Researcher: The target is the ATP synthase epsilon chain: MPTMRVAVVSPEEKVWEGEANFVLATTTDGDLGVWPRHVPLLGVLKDGADVKVETPGGDLLYTVGGGFISVTHDGVSILAESAALKA

The starting nanobody is: QVQLQESGGGLVQPGGSLRLSCAASGFTFHTYDMSWVRQAPGEGREWVSFIQPDGSMTIYADSVKGRFTIARDNVKNTLYLLMDSLKSDDTAVYYCAKIDWSSEDSLEIYWGQGTQVTVSS

Here is the predicted structure of the unmutated complex.
């Protein structure tokens, strides 16, 4: 299964980094699904939005306090003001 | 050594304008994503704007969209934030950030020292 590099960060810390098959993020323009080799894009994350990171080892679900999602050939960056892993 | 030096902050009245600069050295500036981040007194840091290496794609936080413009000069290795229609809520220390994917499976962020912007009547 192909993967892509993903990082979830806030200005204060790197919350998570790893390889993922899929990222689902709620943006101000709607829900955005990203998989490996997705075209480049930038999006604004809603305050209180969910960001789901699907990995070969399991799914991670974060609530973010807003920020940006950046999709490039180098990786997917979730640049959040805050990010908390849901229990 | 990555160095980011912000300048251009100051005291302005509401409705005023400022141009922030970030002089970059110690790395190949034109190959990295760059961002502006701000921190208001007693608050956490807020991502303000983001620009891709060649300047082709930019994005802004909703709170500044339409008032702020991010730009870069890849010849002079300088990042800019043009701020118009400033409001008291824009009062913060503004930081330049380098977004670095150069390590395998690791994203690193390098920060400048910050420049103070104060919007007060």
């Amino acid at each position: 299964m192909p993967t892509m590099r993903v990082a979830v960060v806030s200005p204060e810390e790197k919350v998570w980094e790893g390889e993922a098959n899929f990222v689902l993020a709620t943006t101000t323009d709607g829900d955005l699904g990203v998989w490996p080799r997705h075209v480049p894009l930038l999006g604004v994350l809603k305050d209180g939005a969910d960001v789901k990171v699907e990995t070969p080892g399991g799914d991670l679900l974060y609530t973010v306090g807003g920020g940006f999602i950046s999709v490039t050939h180098d990786g997917v960056s979730i640049l959040a003001e805050s990010a908390a892993l849901k229990a | 050594q990555v160095q980011l030096q912000e300048s251009g902050g100051g005291l302005v009245q509401p409705g005023g304008s400022l141009r922030l600069s970030c002089a970059a050295s110690g790395f190949t500036f034109h190959t990295y994503d760059m961002s502006w981040v701000r921190q208001a007194p007693g608050e956490g840091r807020e991502w303000v704007s983001f620009i891709q290496p060649d300047g082709s794609m930019t994005i802004y936080a909703d709170s500044v969209k339409g008032r702020f413009t991010i730009a870069r000069d890849n010849v002079k290795n300088t990042l800019y934030l043009l701020m118009d229609s400033l409001k008291s809520d824009d009062t913060a220390v503004y930081y330049c950030a380098k977004i670095d994917w150069s390590s395998e499976d690791s994203l690193e962020i390098y920060w400048g020292q910050g420049t103070q912007v104060t919007v007060s009547s």

Modeller: All structures and outcomes here are computed predictions, not measurements.

Researcher: What does I59Y do? In the binder's CDR2, I59 rests against target L42, G43, V44 and F68.

Modeller: Predicted binding is weaker, so the start remains the running best. Tyrosine keeps those contacts and hydrogen-bonds to the target's L42 backbone, but binder M57 loses touch with L42. The larger ring may crowd its neighbours.

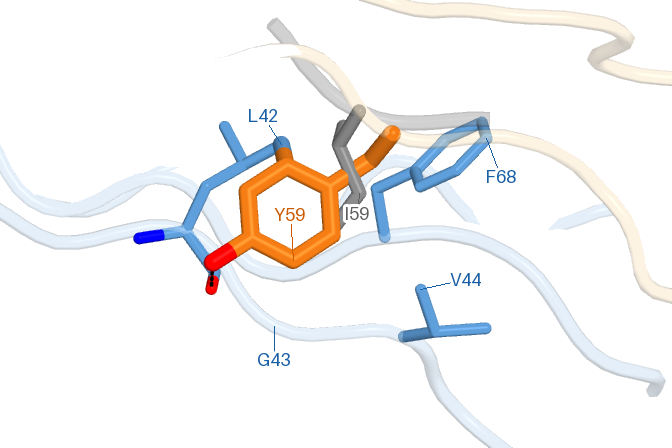
I59Y beside target L42, G43, V44 and F68, with the old side chain gray, the new one orange and target residues blue. The close-ups each come from a single predicted structure, whose polar contacts are dashed; the text goes by what most predictions agree on, which may be fewer bonds.

Researcher: How about T58N with D105G? Binder T58 grazes target L42, and D105, in CDR3, lies against target R5.

Modeller: Computed binding goes up sharply, and this mutant becomes the running best. N58 still only grazes L42, while G105 makes a backbone hydrogen bond to R5. Glycine's flexibility may let the loop settle closer, though this pair alone cannot separate the two mutations.

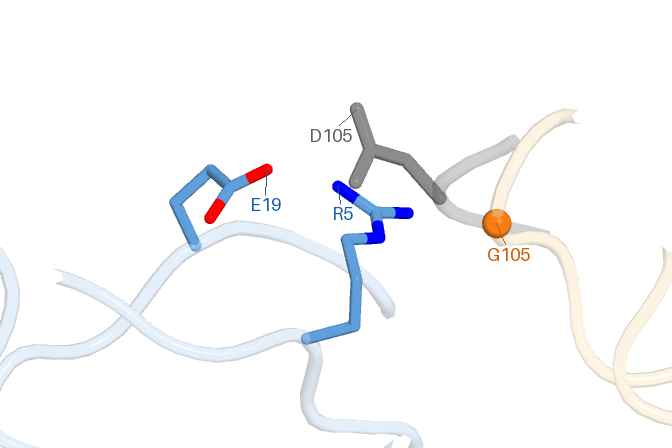
D105G with target R5 and E19.

Researcher: And I59V with G105T, changing the isoleucine on the target's L42 patch and the glycine bonded to target R5?

Modeller: Predicted affinity is much lower. Valine no longer reaches target G43, threonine lacks the backbone bond to R5, and binder S106 loses its hydrogen bond to target E17. Either mutation could be responsible.

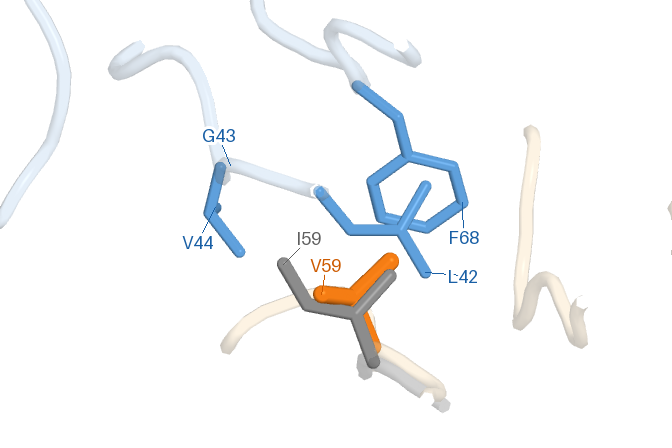
I59V with target L42, G43, V44 and F68.

Researcher: Suppose I59Y, on that same patch, comes with S106D. The CDR3 serine hydrogen-bonds to target K14 and E17.

Modeller: That gives far weaker predicted binding. Y59 leaves target L42 and G43. D106 forms a salt bridge with target R5 but sits near the negative E17, and binder E108 loses its salt bridge to K14. Charge repulsion may compound a poor tyrosine fit.

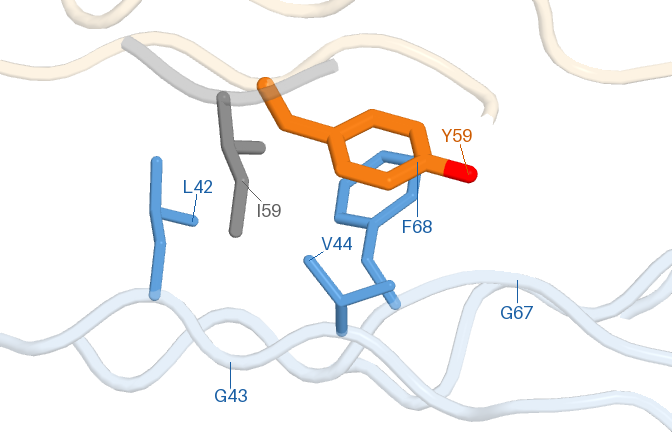
I59Y among target L42, G43, V44, G67 and F68.

Researcher: What about L107P? This CDR3 leucine contacts target A7 and V9 and makes backbone hydrogen bonds to K14 and E17.

Modeller: Computed binding goes down steeply. The mutant cannot be placed reliably on the target, so its contacts are unknown. Proline has no backbone NH and restricts the chain's shape, which plausibly disrupts that bonding.

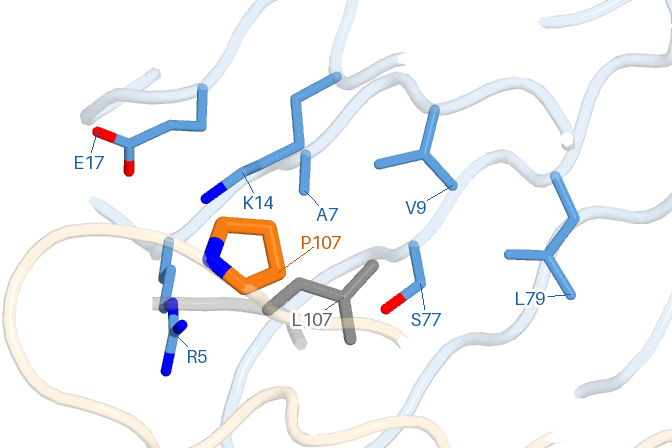
L107P with nearby target residues, including A7, V9, K14 and E17.

Researcher: In the binder's CDR2, Q52 touches target L42. What happens with Q52F?

Modeller: Predicted affinity is higher, and F52 joins the running best. The ring keeps L42 and also reaches target P40 and T72, probably covering this largely nonpolar surface better than a polar amide can.

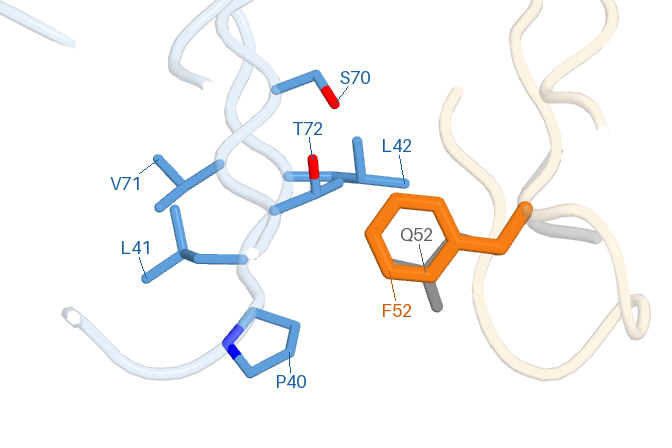
Q52F near target P40, L42 and T72.

Researcher: What if F52L replaces that ring, together with I109M in CDR3, where isoleucine just brushes target V9?

Modeller: Predicted binding is much weaker. M109 sits more fully against V9, but L52 keeps only target L42. Losing P40 and T72 is a likely cost, although methionine may contribute too.

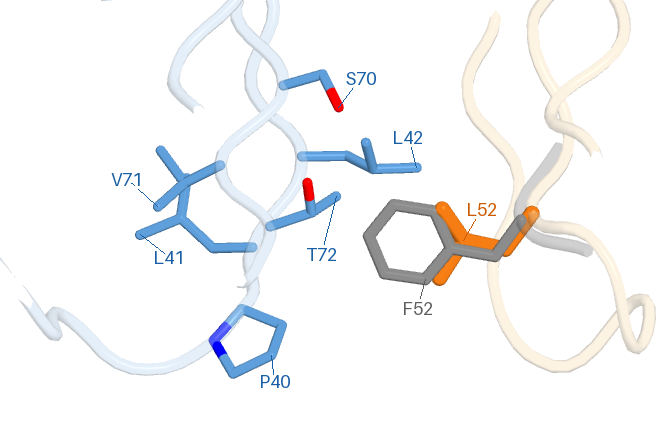
F52L near target P40, L42 and T72.

Researcher: And H30S? That CDR1 histidine has no lasting contact with the target.

Modeller: Computed binding is essentially unchanged, and the running best keeps histidine. Serine makes no lasting contact either, which probably explains the indifference.

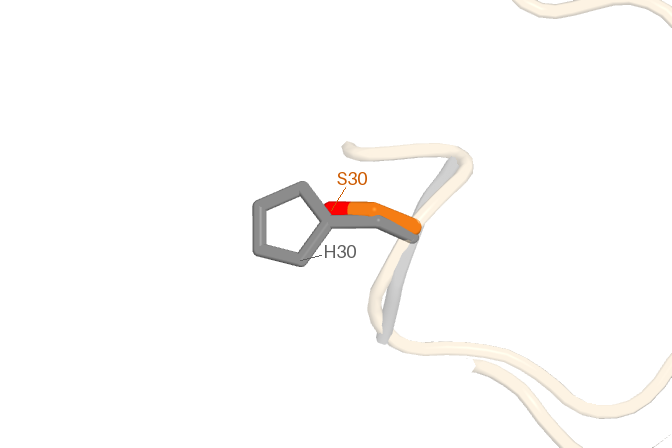
H30S, with no target residue near enough to draw.

Researcher: What does N58T do, restoring threonine where the binder's asparagine skims target L42?

Modeller: Predicted affinity stays about level, and N58 is retained. Threonine touches L42 just as lightly. This suggests that D105G supplied the gain when it arrived with T58N.

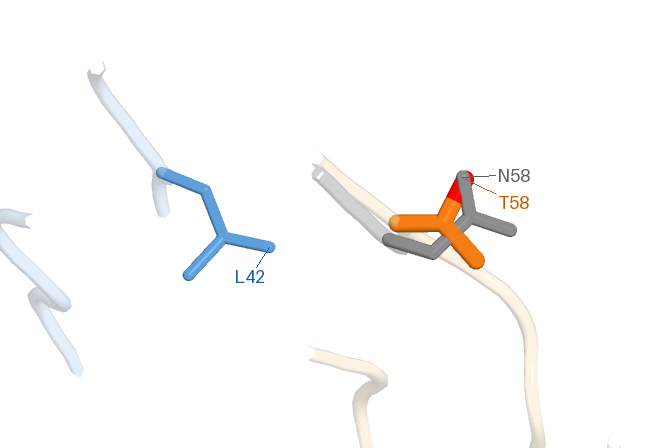
N58T beside target L42.

Researcher: How do M57L and I59F fare together? Binder M57 leans on target L41, and I59 covers target L42, G43, V44 and F68.

Modeller: Computed binding goes down a long way. L57 only brushes L41 and L42, while F59 keeps all of isoleucine's partners. Looser packing at 57 or an awkward ring at 59 could explain it.

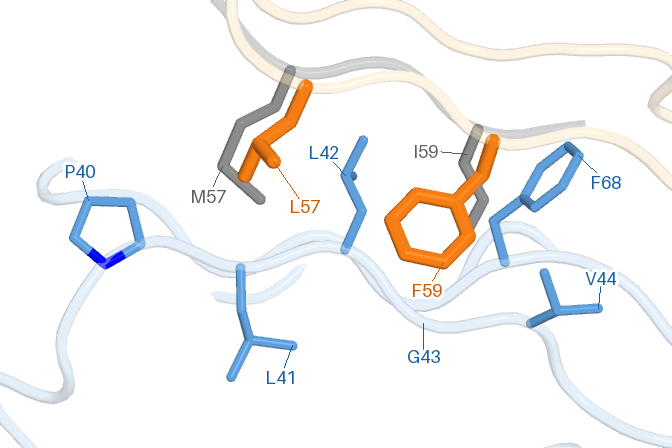
M57L and I59F with target P40 through V44 and F68.

Researcher: What about F50W? In CDR2, F50 nestles against target L42, F68, S70 and L79.

Modeller: The mutant has far lower predicted affinity. Tryptophan touches the same residues, but binder framework residue W47 loses contact with target E81. The bigger ring may disturb an already snug fit.

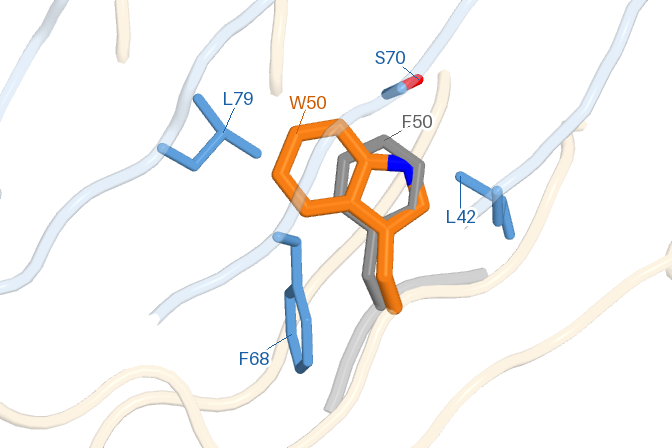
F50W among target L42, F68, S70 and L79.

Researcher: How does I59Y alone behave in the current running best, where isoleucine still covers target L42, G43, V44 and F68?

Modeller: Here predicted binding is much weaker. Tyrosine retains those neighbours and again hydrogen-bonds to the L42 backbone, so the contacts don't explain the loss. Isoleucine's compact, branched shape may simply fit better.

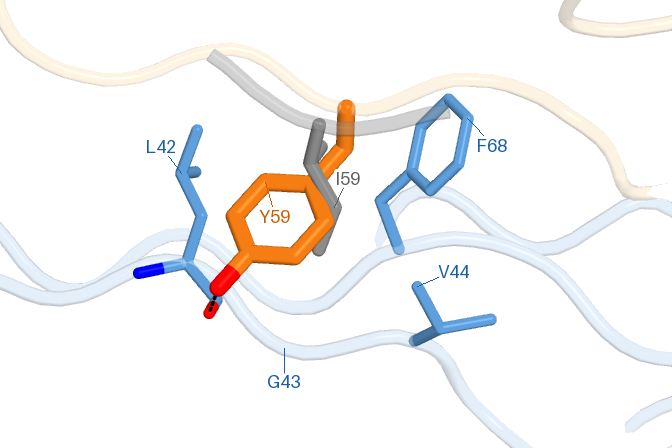
I59Y against target L42, G43, V44 and F68.

Researcher: And F52R with I59D? The binder's F52 covers target P40, L42 and T72, and its I59 covers the adjoining patch.

Modeller: Predicted affinity is lower. R52 hydrogen-bonds to target S70 and the backbones of L41 and V71, while D59 loses target G43 and F68. The new bonds probably fail to repay lost packing and the cost of burying charges.

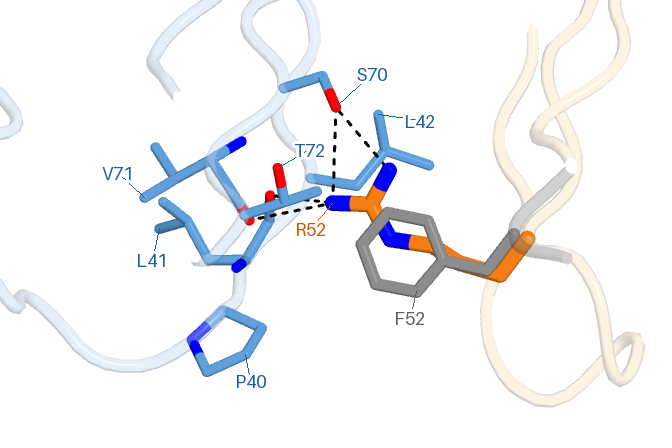
F52R with target P40, L41, L42, S70, V71 and T72.

Researcher: Consider W101E with L107W in CDR3. W101 spans target R5, V6, A7, D74 and G75 and hydrogen-bonds to S77; L107 holds target A7, V9, K14 and E17.

Modeller: Computed binding goes down heavily. E101 is left with a faint touch on S77. W107 reaches target L79, but both it and binder S106 lack the hydrogen bonds to K14 and E17. The pair likely removes a broad anchor and displaces the loop.

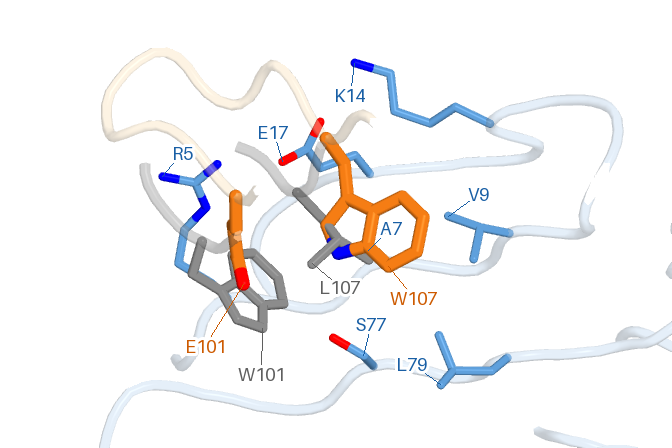
W101E and L107W with target R5, A7, V9, K14, E17, S77 and L79.

Researcher: What does I109Y do, given the binder isoleucine's slight contact with target V9?

Modeller: It makes predicted binding far weaker. Tyrosine presses against V9 and hydrogen-bonds to the target's S10 backbone, but binder E108 loses its salt bridge to target K14, and binder W47 loses target E81. Accommodating the ring seems to cost existing interactions.

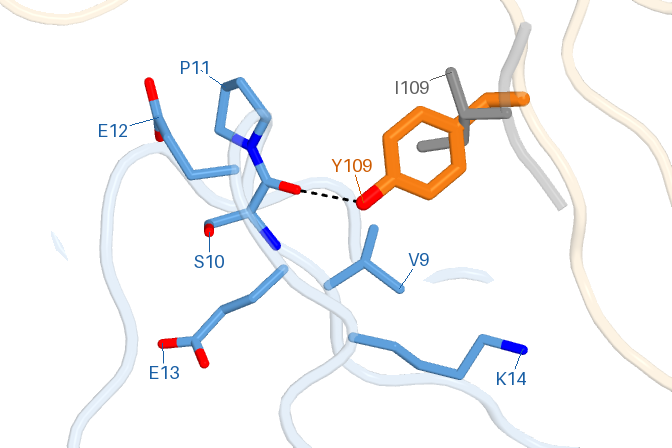
I109Y alongside target V9 through K14.

Researcher: How about S106Y with L107R? Both binder residues hydrogen-bond to target K14 and E17, and the leucine also covers target A7 and V9.

Modeller: Predicted affinity ends up much lower. Y106 lies against K14 and E17, with a backbone bond to E17, but R107 merely skims K14. Arginine probably suits the small nonpolar patch poorly, though tyrosine may share the blame.

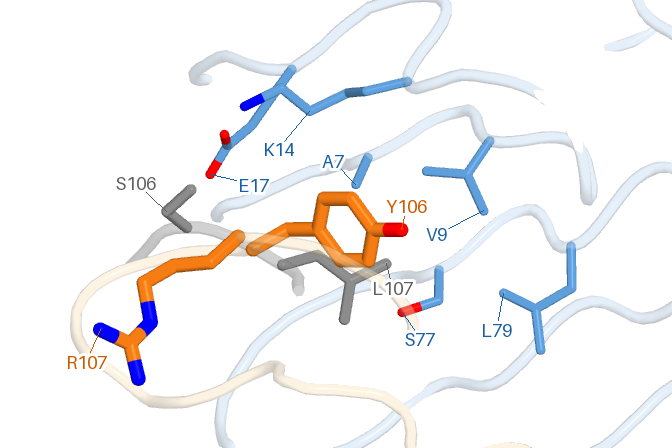
S106Y and L107R near target A7, V9, K14 and E17.

Researcher: And P53Y? This CDR2 proline makes no consistent target contact.

Modeller: Computed binding goes up, making this the running best. Tyrosine makes no consistent contact either, so the interface offers no direct explanation. Replacing proline might let the loop around binder F52 relax.

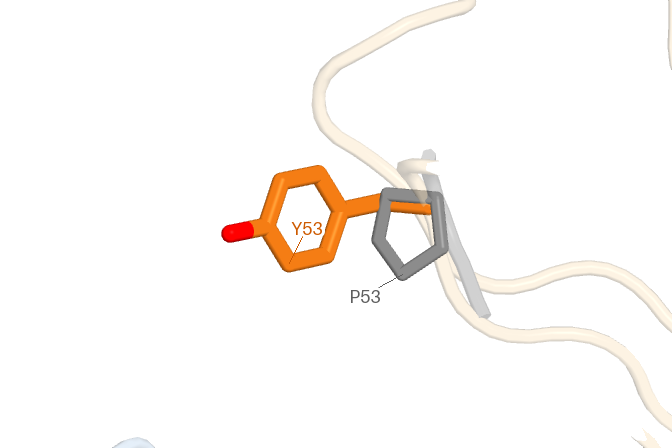
P53Y, with no target residue close enough to show.

Researcher: What about F52L with S106A? Binder F52 rests on target P40, L42 and T72, and binder S106 bonds to target K14 and E17.

Modeller: Predicted binding is weaker. Leucine only grazes L42 and T72, and alanine, lacking a hydroxyl, loses the hydrogen bonds. Both losses plausibly matter.

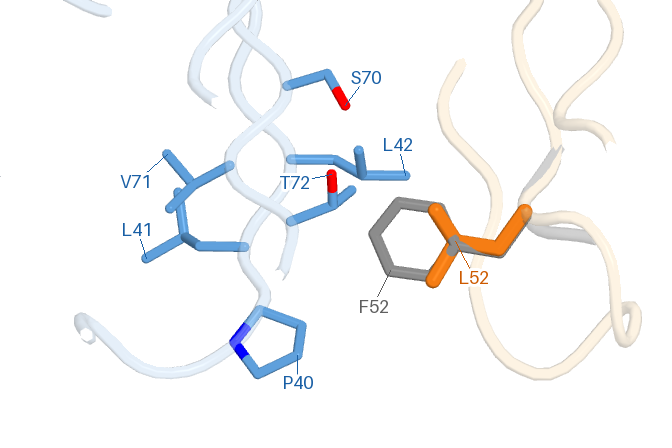
F52L beside target P40, L42 and T72.

Researcher: Which design comes out best overall?

Modeller: The one carrying Q52F, P53Y, T58N and D105G, with far stronger predicted binding than the start: QVQLQESGGGLVQPGGSLRLSCAASGFTFHTYDMSWVRQAPGEGREWVSFIFYDGSMNIYADSVKGRFTIARDNVKNTLYLLMDSLKSDDTAVYYCAKIDWSSEGSLEIYWGQGTQVTVSS

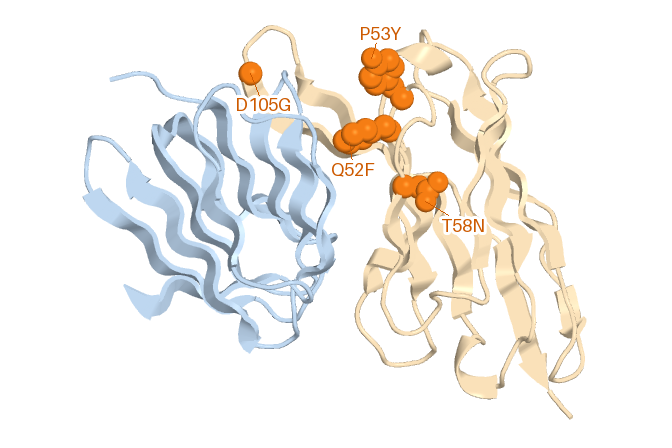
The final complex, with the target pale blue, the binder pale orange and side chains that differ from the start as orange spheres.

Researcher: So what does this target want from a binder?

Modeller: The predictions favor closely fitted nonpolar side chains around target L42 and F68: phenylalanine at binder positions 50 and 52, and isoleucine at 59. The binder framework adds W47 against target P11, F68 and L79 through E81, with R45 and W111 also on P11, though no mutant tests these.

In CDR3, they favor a broad tryptophan at 101, glycine at 105 for a backbone bond to target R5, and leucine at 107 over target A7 and V9. Binder S106 supplies hydrogen bonds to target K14 and E17, and binder E108 a salt bridge to K14. Away from the contacts, tyrosine is favored over proline at binder position 53.

They argue against bigger rings at binder positions 50, 59 and 109 and against proline at 107. Charges in place of the nonpolar anchors also look unfavorable, though that evidence comes from paired mutations. An extra hydrogen bond does not by itself raise predicted affinity; preserving the surrounding fit appears to matter more.